# Substitutions in a minibinder against molybdopterin-guanine dinucleotide biosynthesis protein B

Target, from an unclassified Magnetospirillum: MKVFGIAGWSGSGKTTLLVRLIPALVKAGIKVATVKHTHHDPAVGDEECRALARAGAVETVVASPHRLALIHEIHPGETEPPLDWLMKRFAGIDLLLIEGYKWASHPKLEVWNPSLGKSMLAPAEKSIVALASDEPVNAVSLPRFHRDDVEGIAAYICQYCQI

Starting 78-residue binder: MIIELEFENGKMRIEYEDGEGLAIIEINGETVYFPFLEDENGEVTAEAKNGDTVIKVKADTVEEAARKALDKIIELLR

Modelled complex:
């Protein structure tokens, strides 16, 4: 399994780019999975799942004809699982796309939006190997793509990951 | 969130969200970047590389972590 990230500050357009990238990669025959870091607990499962979790279940699997959900509970006194732990839970995947985890060591592209008023991440993080931005960037010597150049970005990810 | 702090011969800008942050320290014409993490208990840990040297700090606030990092960076650059 190859791993590549989409990083950037909140509101930079990470999810928007991912939603456009995935169809392009799938059309190329690549089996894609995603991981997203979020500061809000995900709203997953129904009340029955939550009741099992409150009863002490560590994991619950909800299976249906069209969807499978695995819910792992982080109980009080436990720490959030590291990214490496999450990456090991995938099987039969060609490419894992990671949204966020900007300081982790996996290779990633930064979505840069200067209108957010926050600094570019690339100077602070060597694992950022490319940029997506609407405006030209002079501050770094990395490959840069327009955010709308979905095909160019997808091709770059495939080339970088050797897939 | 963005926090700006000024000191003699420089300034520090702290940017963070969702437990992940960046301190940008400008001193004597040099710019140093210092990534940091804040856990669910509010403990801040930061790690930056300067060449082969790794700087690690722990603090109770983002501002305190950034100041500790600044002190260590200055000490190592001189």
């Amino acid at each position: 399994m190859k791993v590549f990230g989409i990083a950037g500050w909140s509101g930079s357009g990470k999810t928007t780019l991912l939603v456009r990238l995935i169809p392009a990669l799938v059309k190329a025959g690549i089996k894609v999975a995603t991981v997203k870091h979020t500061h809000h607990d995900p709203a997953v499962g129904d009340e029955e799942c939550r009741a099992l979790a409150r009863a002490g279940a560590v994991e619950t699997v909800v299976a249906s004809p069209h969807r499978l959900a695995l819910i792992h509970e982080i109980h009080p006194g436990e720490t959030e699982p590291p990214l490496d732990w999450l990456m090991k839970r995938f099987a039969g995947i060609d490419l894992l796309l990671i949204e966020g985890y900007k300081w982790a060591s996996h290779p990633k592209l930064e979505v840069w939006n200067p209108s957010l008023g926050k600094s570019m991440l690339a100077p602070a993080e060597k694992s950022i190997v490319a940029l997506a931005s609407d405006e030209p960037v002079n501050a770094v010597s990395l490959p840069r793509f327009h955010r709308d150049d979905v095909e160019g970005i997808a091709a770059y990810i495939c080339q970088y990951c050797q897939i | 969130m963005i926090i700006e702090l000024e000191f003699e011969n420089g300034k520090m800008r702290i940017e963070y969200e969702d437990g992940e942050g960046l301190a940008i320290i400008e001193i004597n014409g040099e710019t140093v970047y210092f990534p940091f993490l804040e856990d669910e208990n509010g403990e801040v840990t930061a790690e930056a590389k300067n060449g082969d040297t790794v700087i690690k700090v722990k603090a109770d606030t983002v501002e305190e972590a950034a100041r500790k990092a600044l002190d260590k960076i200055i000490e190592l650059l001189r």

The binder presents its β-strands to a site made mostly of target loops, including Trp9–Ser10, Lys102–Trp103 and Gly117–Ser119. All structures and binding outcomes here come from computation, not experiment. Each mutant is compared with its parent, the best design so far.

## Glu15→Ala + Glu17→Asp

Both glutamates lie on binder strand 2. Glu15 contacts target Trp9 and Lys118 and hydrogen-bonds to Ser119. Glu17 touches target Trp9, hydrogen-bonds to the Ser10 backbone and forms a salt bridge with Lys118.

Edited this way, the binder is predicted to bind much less strongly. No reliable complex emerges, perhaps because alanine has no side-chain group to bond with Ser119.

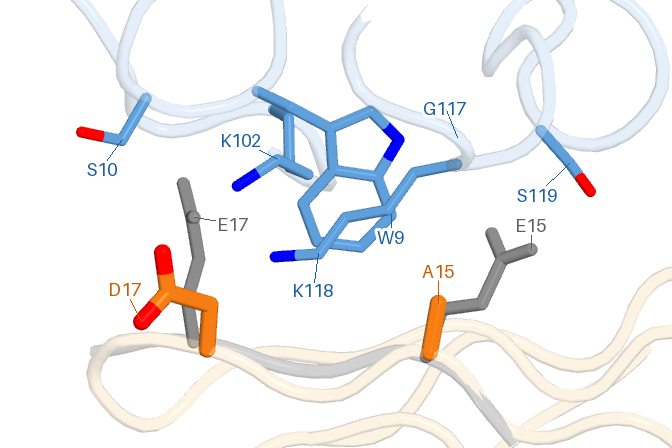
Glu15→Ala + Glu17→Asp laid onto the parent's pose near target Trp9, Lys118 and Ser119, with old side chains gray, new ones orange and target residues blue. Throughout, dashed lines are the polar contacts of just the one model drawn; the discussion ignores those that don't recur across predictions.

## Asp18→Leu + Glu20→Asp

Binder loop residue Asp18 rests against target His39. Glu20, on strand 3, touches target Trp103 and pairs with Lys102.

This mutant's predicted affinity is lower than the parent's, and its placement is uncertain. The shorter acid may reach Lys102 poorly, or leucine may suit the polar loop less well.

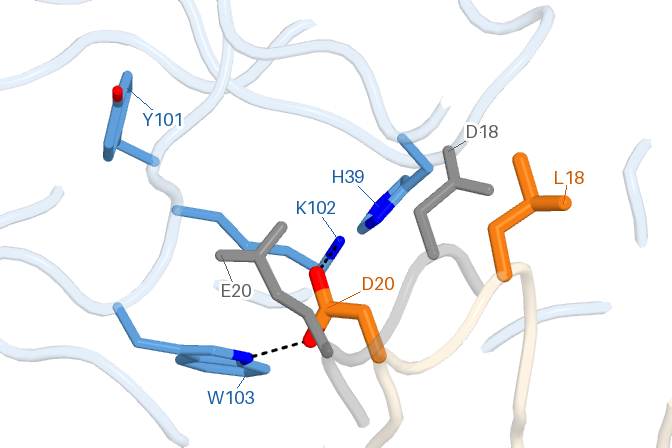
Asp18→Leu + Glu20→Asp beside target His39, Lys102 and Trp103.

## Glu15→Gln + Gly21→Gln

Binder Glu15 bonds to target Ser119, while Gly21, on strand 3, makes a backbone hydrogen bond to target Trp103.

Computed affinity turns out far lower, with no dependable binding geometry. A side chain at 21 may crowd the close backbone approach, although the lost charge at 15 could also matter.

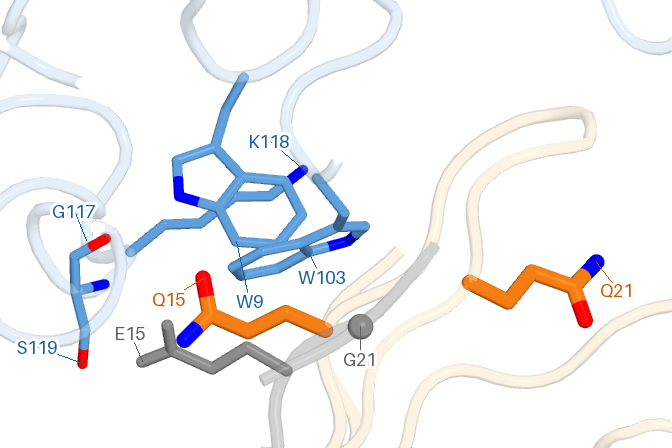
Glu15→Gln + Gly21→Gln near target Trp9, Trp103 and Ser119.

## Lys11→Thr + Glu40→Arg

Binder Lys11, on strand 2, has no persistent target contact. Loop residue Glu40 only grazes target Glu78, Thr79 and Glu80.

The pair seems to help predicted binding. Arg40 hydrogen-bonds to the backbone of target Ile74, His75 and Glu78 and lies against Ile74 and Thr79, while Thr11 stays out of contact. Arginine is the likelier contributor, since it replaces an acid beside an acidic loop and can donate hydrogen bonds to carbonyls. This mutant becomes the parent.

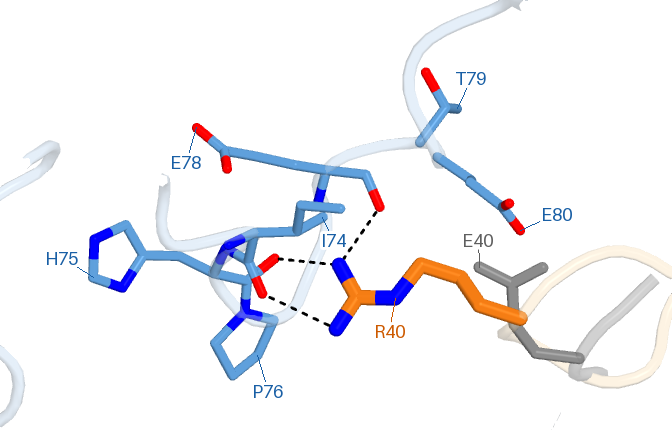
Glu40→Arg beside target Ile74, His75 and Glu78 to Glu80.

## Glu17→Asp + Arg40→Ile

Binder Glu17 links target Ser10 and Lys118, and Arg40 holds the backbone of the target's Ile74 loop.

These substitutions likely make a looser binder, according to the model. Asp17 preserves the glutamate's contacts, but Ile40 retains only packing against Ile74. Its lost hydrogen bonds probably outweigh new ones from binder Tyr16 and Asp18 to target Lys118 and His39.

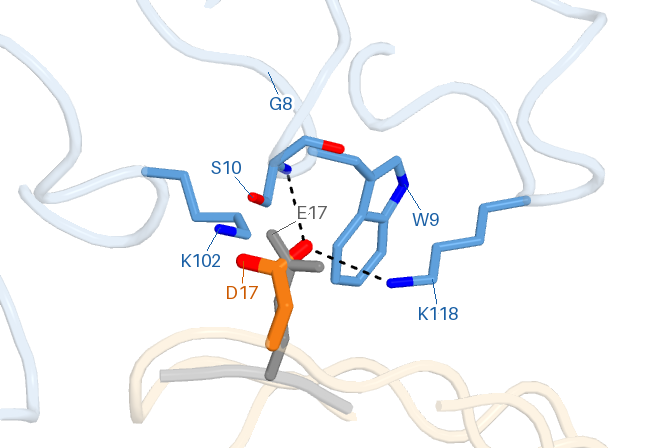
Glu17→Asp near target Trp9, Ser10 and Lys118.

## Glu17→Tyr + Phe36→Gly

Binder Glu17 pairs with target Lys118. Phe36, on strand 4, bonds through its backbone to target Trp103.

Given these changes, the binder is expected to bind far worse. No convincing pose is found. Tyrosine cannot form the salt bridge, and glycine may make strand 4 too flexible.

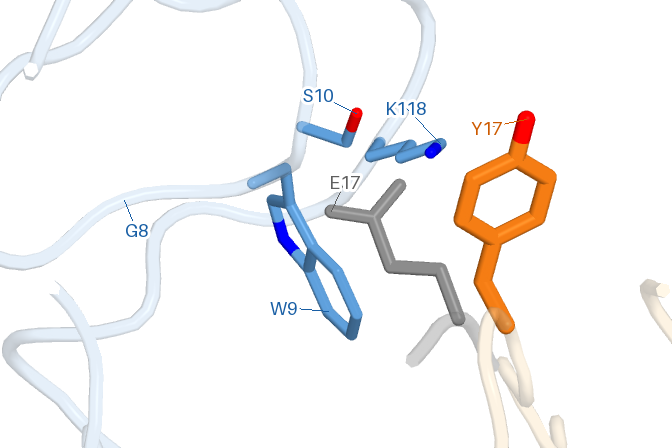
Glu17→Tyr near target Trp9, Ser10 and Lys118.

## Leu22→Tyr + Arg40→Met

Binder Leu22, on strand 3, nestles against target Trp9, Trp103 and Ala124. Arg40 bonds to the target's Ile74 loop.

With this pair, modelled binding is much weaker and the complex is poorly defined. Tyrosine may be too bulky beside the tryptophans, and methionine lacks arginine's hydrogen-bond donors.

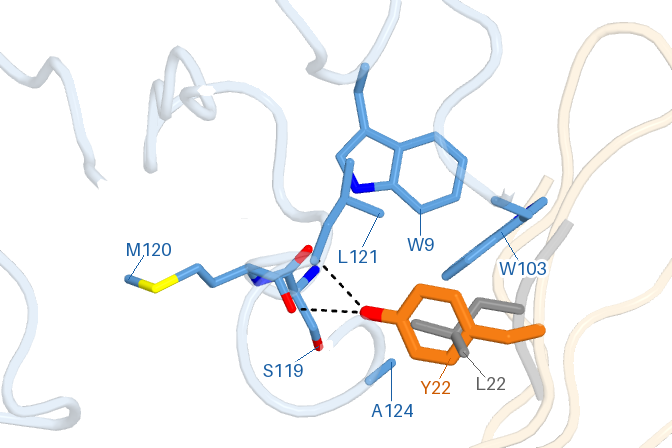
Leu22→Tyr among target Trp9, Trp103, Leu121 and Ala124.

## Glu15→Met + Leu22→Phe

Binder Glu15 and Leu22 both touch target Trp9, with Glu15 also bonding to Ser119 and Leu22 reaching Trp103.

Predicted affinity for this mutant is far below the parent's, and no trustworthy pose results. Phenylalanine is nonpolar like leucine, so its shape may be the difficulty, though the loss of Glu15 might suffice by itself.

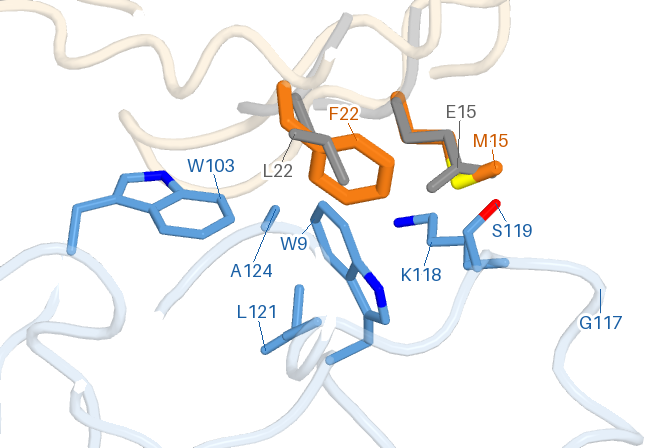
Glu15→Met + Leu22→Phe laid onto the parent's pose near target Trp9, Trp103 and Ser119.

## Glu15→Ile + Arg40→Asn

Binder Glu15 and Arg40 hydrogen-bond to separate target loops, at Ser119 and around Ile74 respectively.

Computed affinity falls sharply, and the binder finds no settled position. Isoleucine's side chain cannot hydrogen-bond, and asparagine may be too short to replace arginine.

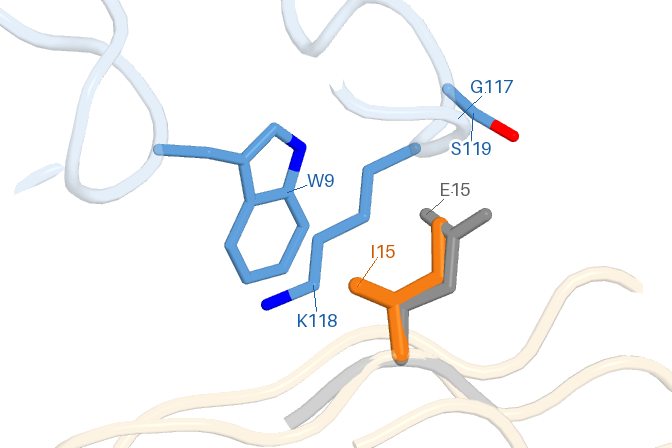
Glu15→Ile laid onto the parent's pose near target Trp9, Lys118 and Ser119.

## Arg13→Met + Phe36→Tyr

Binder Arg13, on strand 2, hydrogen-bonds to the backbone of target Gly117. Phe36 makes its backbone bond to target Trp103.

The pair seems to hurt predicted binding severely, leaving the pose unresolved. Tyrosine could in principle keep a backbone bond, which casts suspicion on the lost arginine, but neither substitution is tested alone.

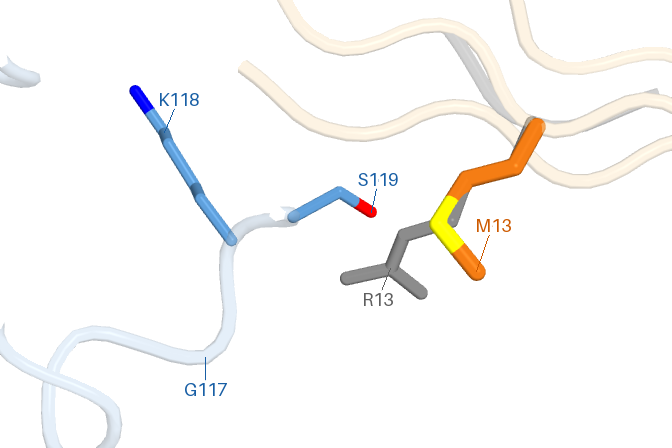
Arg13→Met beside target Gly117, Lys118 and Ser119.

## Glu15→Lys + Glu17→Lys

Binder Glu15 and Glu17 both lie next to target Lys118, with Glu17 forming the salt bridge.

The substitutions likely make a far looser binder in the model, which yields no credible complex. Reversing both charges plausibly turns attraction to Lys118 into repulsion.

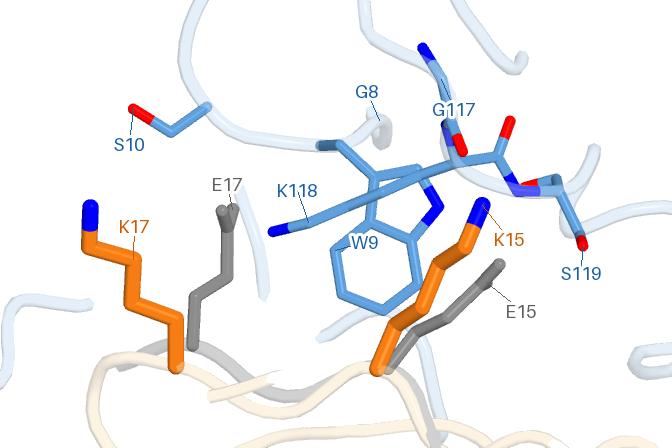
Glu15→Lys + Glu17→Lys laid onto the parent's pose near target Ser10, Lys118 and Ser119.

## Ile2→Val + Glu15→His

Binder Ile2, on strand 1, touches target Lys118. Glu15 bonds to both the backbone and side chain of target Ser119.

Given this pair, the binder is expected to bind worse. Val2 still touches Lys118, and His15 keeps the packing and the bond to the Ser119 backbone. The missing bond to the serine side chain may explain the decline, despite new contacts from binder Glu17 to target Lys102 and binder Ile24 to Ser119.

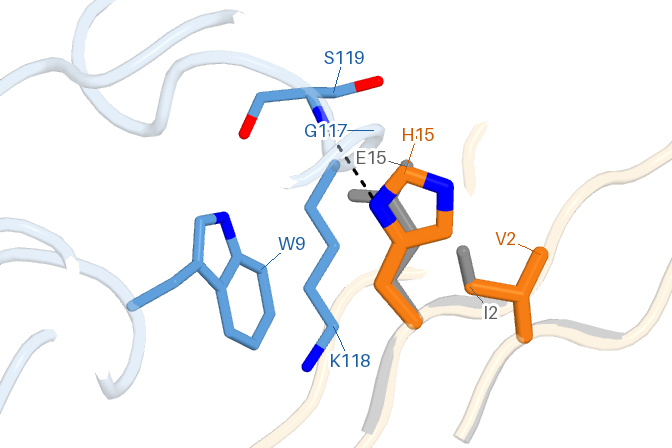
Ile2→Val + Glu15→His near target Trp9, Lys118 and Ser119.

## Ile3→Val + Pro35→Lys

Binder Ile3, on strand 1, makes no lasting target contact. Pro35, on strand 4, sits against target Trp103.

So edited, the binder is predicted to bind much more strongly. Lys35 still meets Trp103, and adds a hydrogen bond to the target's Ala124 backbone and a salt bridge with Glu125. Val3 stays out of contact, so lysine's reach and charge are the likelier cause.

Elsewhere, binder Glu17 gains target Lys102, Arg40 reaches Glu80, and Leu22 trades Ala124 for Leu121. Binder Ile2 and Leu37 lose their packing on the target. This mutant becomes the parent.

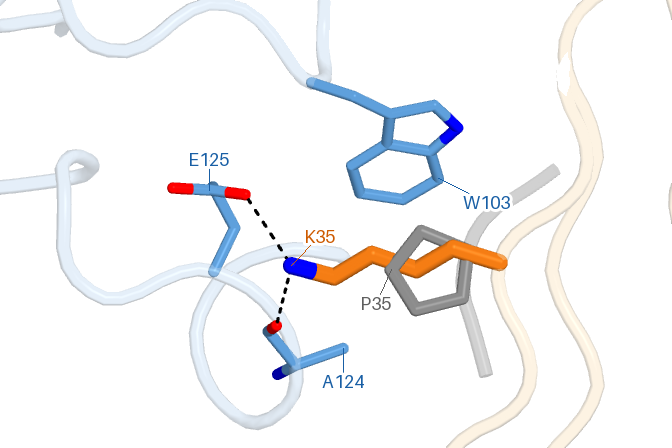
Pro35→Lys beside target Trp103, Ala124 and Glu125.

## Glu17→Asp + Arg40→Phe

Binder Glu17 now pairs with target Lys102 and Lys118, and Arg40 bonds to the target's Ile74 loop.

The mutant's predicted affinity is similar to the parent's. Asp17 keeps target Trp9 and Ser10 but loses its salt bridges. Phe40 gives up arginine's hydrogen bonds, instead contacting target His37, His39, Ile74 and Glu80, with a backbone bond to Glu80. Binder Asp18 gains bonds to target Thr38 and His39. Gains and losses appear to balance, and the parent is retained.

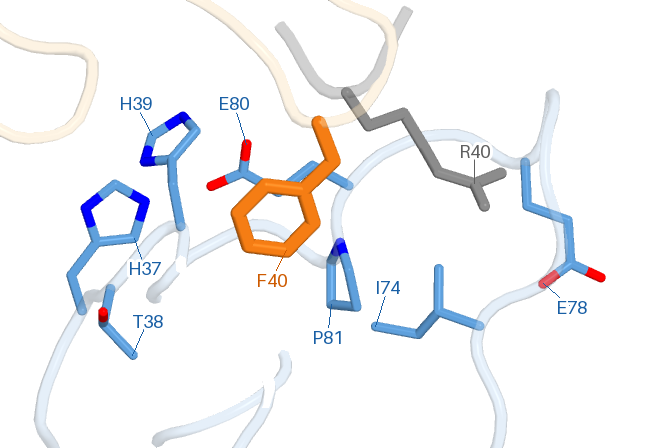
Arg40→Phe among target His37, His39, Ile74 and Glu80.

## Glu15→Asp + Glu17→Arg

Binder Glu15 bonds to target Ser119, and Glu17 engages target Lys102 and Lys118.

Computed affinity turns out far lower, without a reliable pose. Arginine probably repels the lysines, and aspartate may fall short of Ser119.

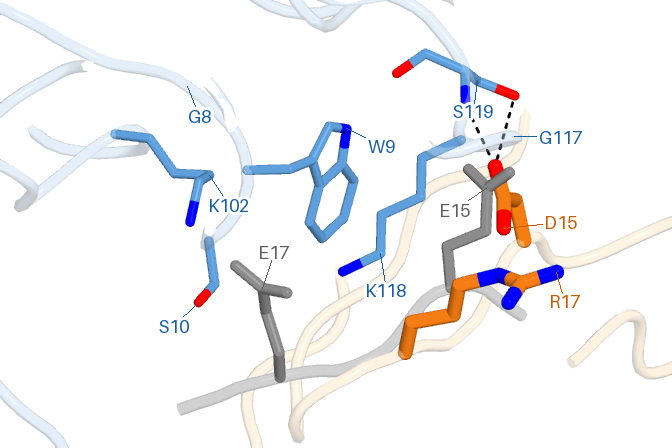
Glu15→Asp + Glu17→Arg near target Lys102, Lys118 and Ser119.

## Lys35→Ile + Arg40→Leu

Binder Lys35 engages target Trp103, Ala124 and Glu125, while Arg40 holds the target's Ile74 loop.

The pair seems to hurt predicted binding greatly. Neither new residue keeps a stable target contact, and the binder shifts. Binder Glu17 loses target Ser10 and Lys102, while Asp18 picks up Ser10 and Phe34 meets Pro123. The two basic side chains probably helped hold the original orientation.

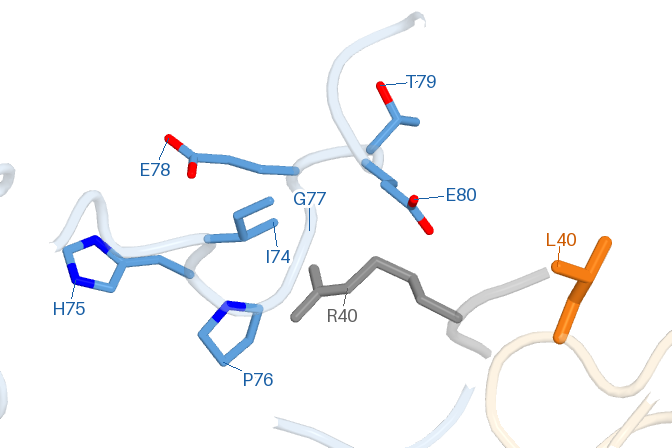
Arg40→Leu beside the target loop from Ile74 to Glu80.

## What this target wants from a binder

The best design carries Ile3→Val + Lys11→Thr + Pro35→Lys + Glu40→Arg. It is predicted to bind far better than the starting binder, through a confidently modelled interface.

Final sequence: MIVELEFENGTMRIEYEDGEGLAIIEINGETVYFKFLEDRNGEVTAEAKNGDTVIKVKADTVEEAARKALDKIIELLR

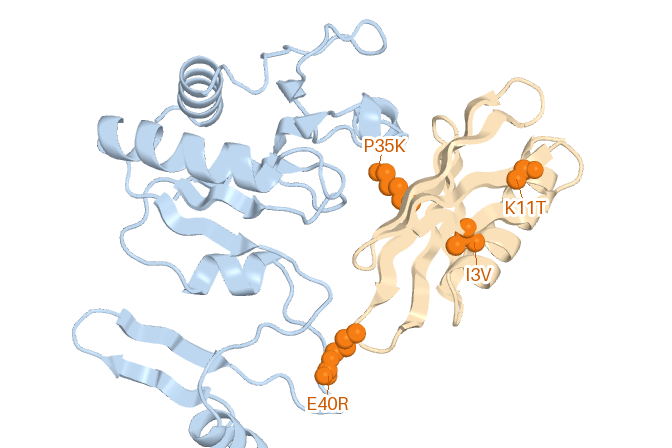
The final complex, with the target pale blue, the binder pale orange and side chains that differ from the start as orange spheres.

Because substitutions come in pairs, preferences at single positions remain inferences. The predictions favor acids facing the target's Lys102 and Lys118, supplied by binder Glu15, Glu17 and Glu20. Every mutant that replaces Glu15, which also bonds to target Ser119, fares worse. Aspartate can be accommodated at 17, though no mutant carrying it improves on its parent.

They also favor long, basic binder side chains: Arg13 toward target Gly117, Lys35 toward Glu125 and Arg40 toward the Ile74 loop. Phenylalanine at 40 is a possible alternative that uses different contacts. Around target Trp9 and Trp103, the preferred arrangement keeps binder Leu22 for packing, with Gly21 and Phe36 providing backbone bonds.

The predictions argue against positive charge at binder positions 15 and 17, aromatic rings at 22, and aliphatic replacements for Lys35 or Arg40.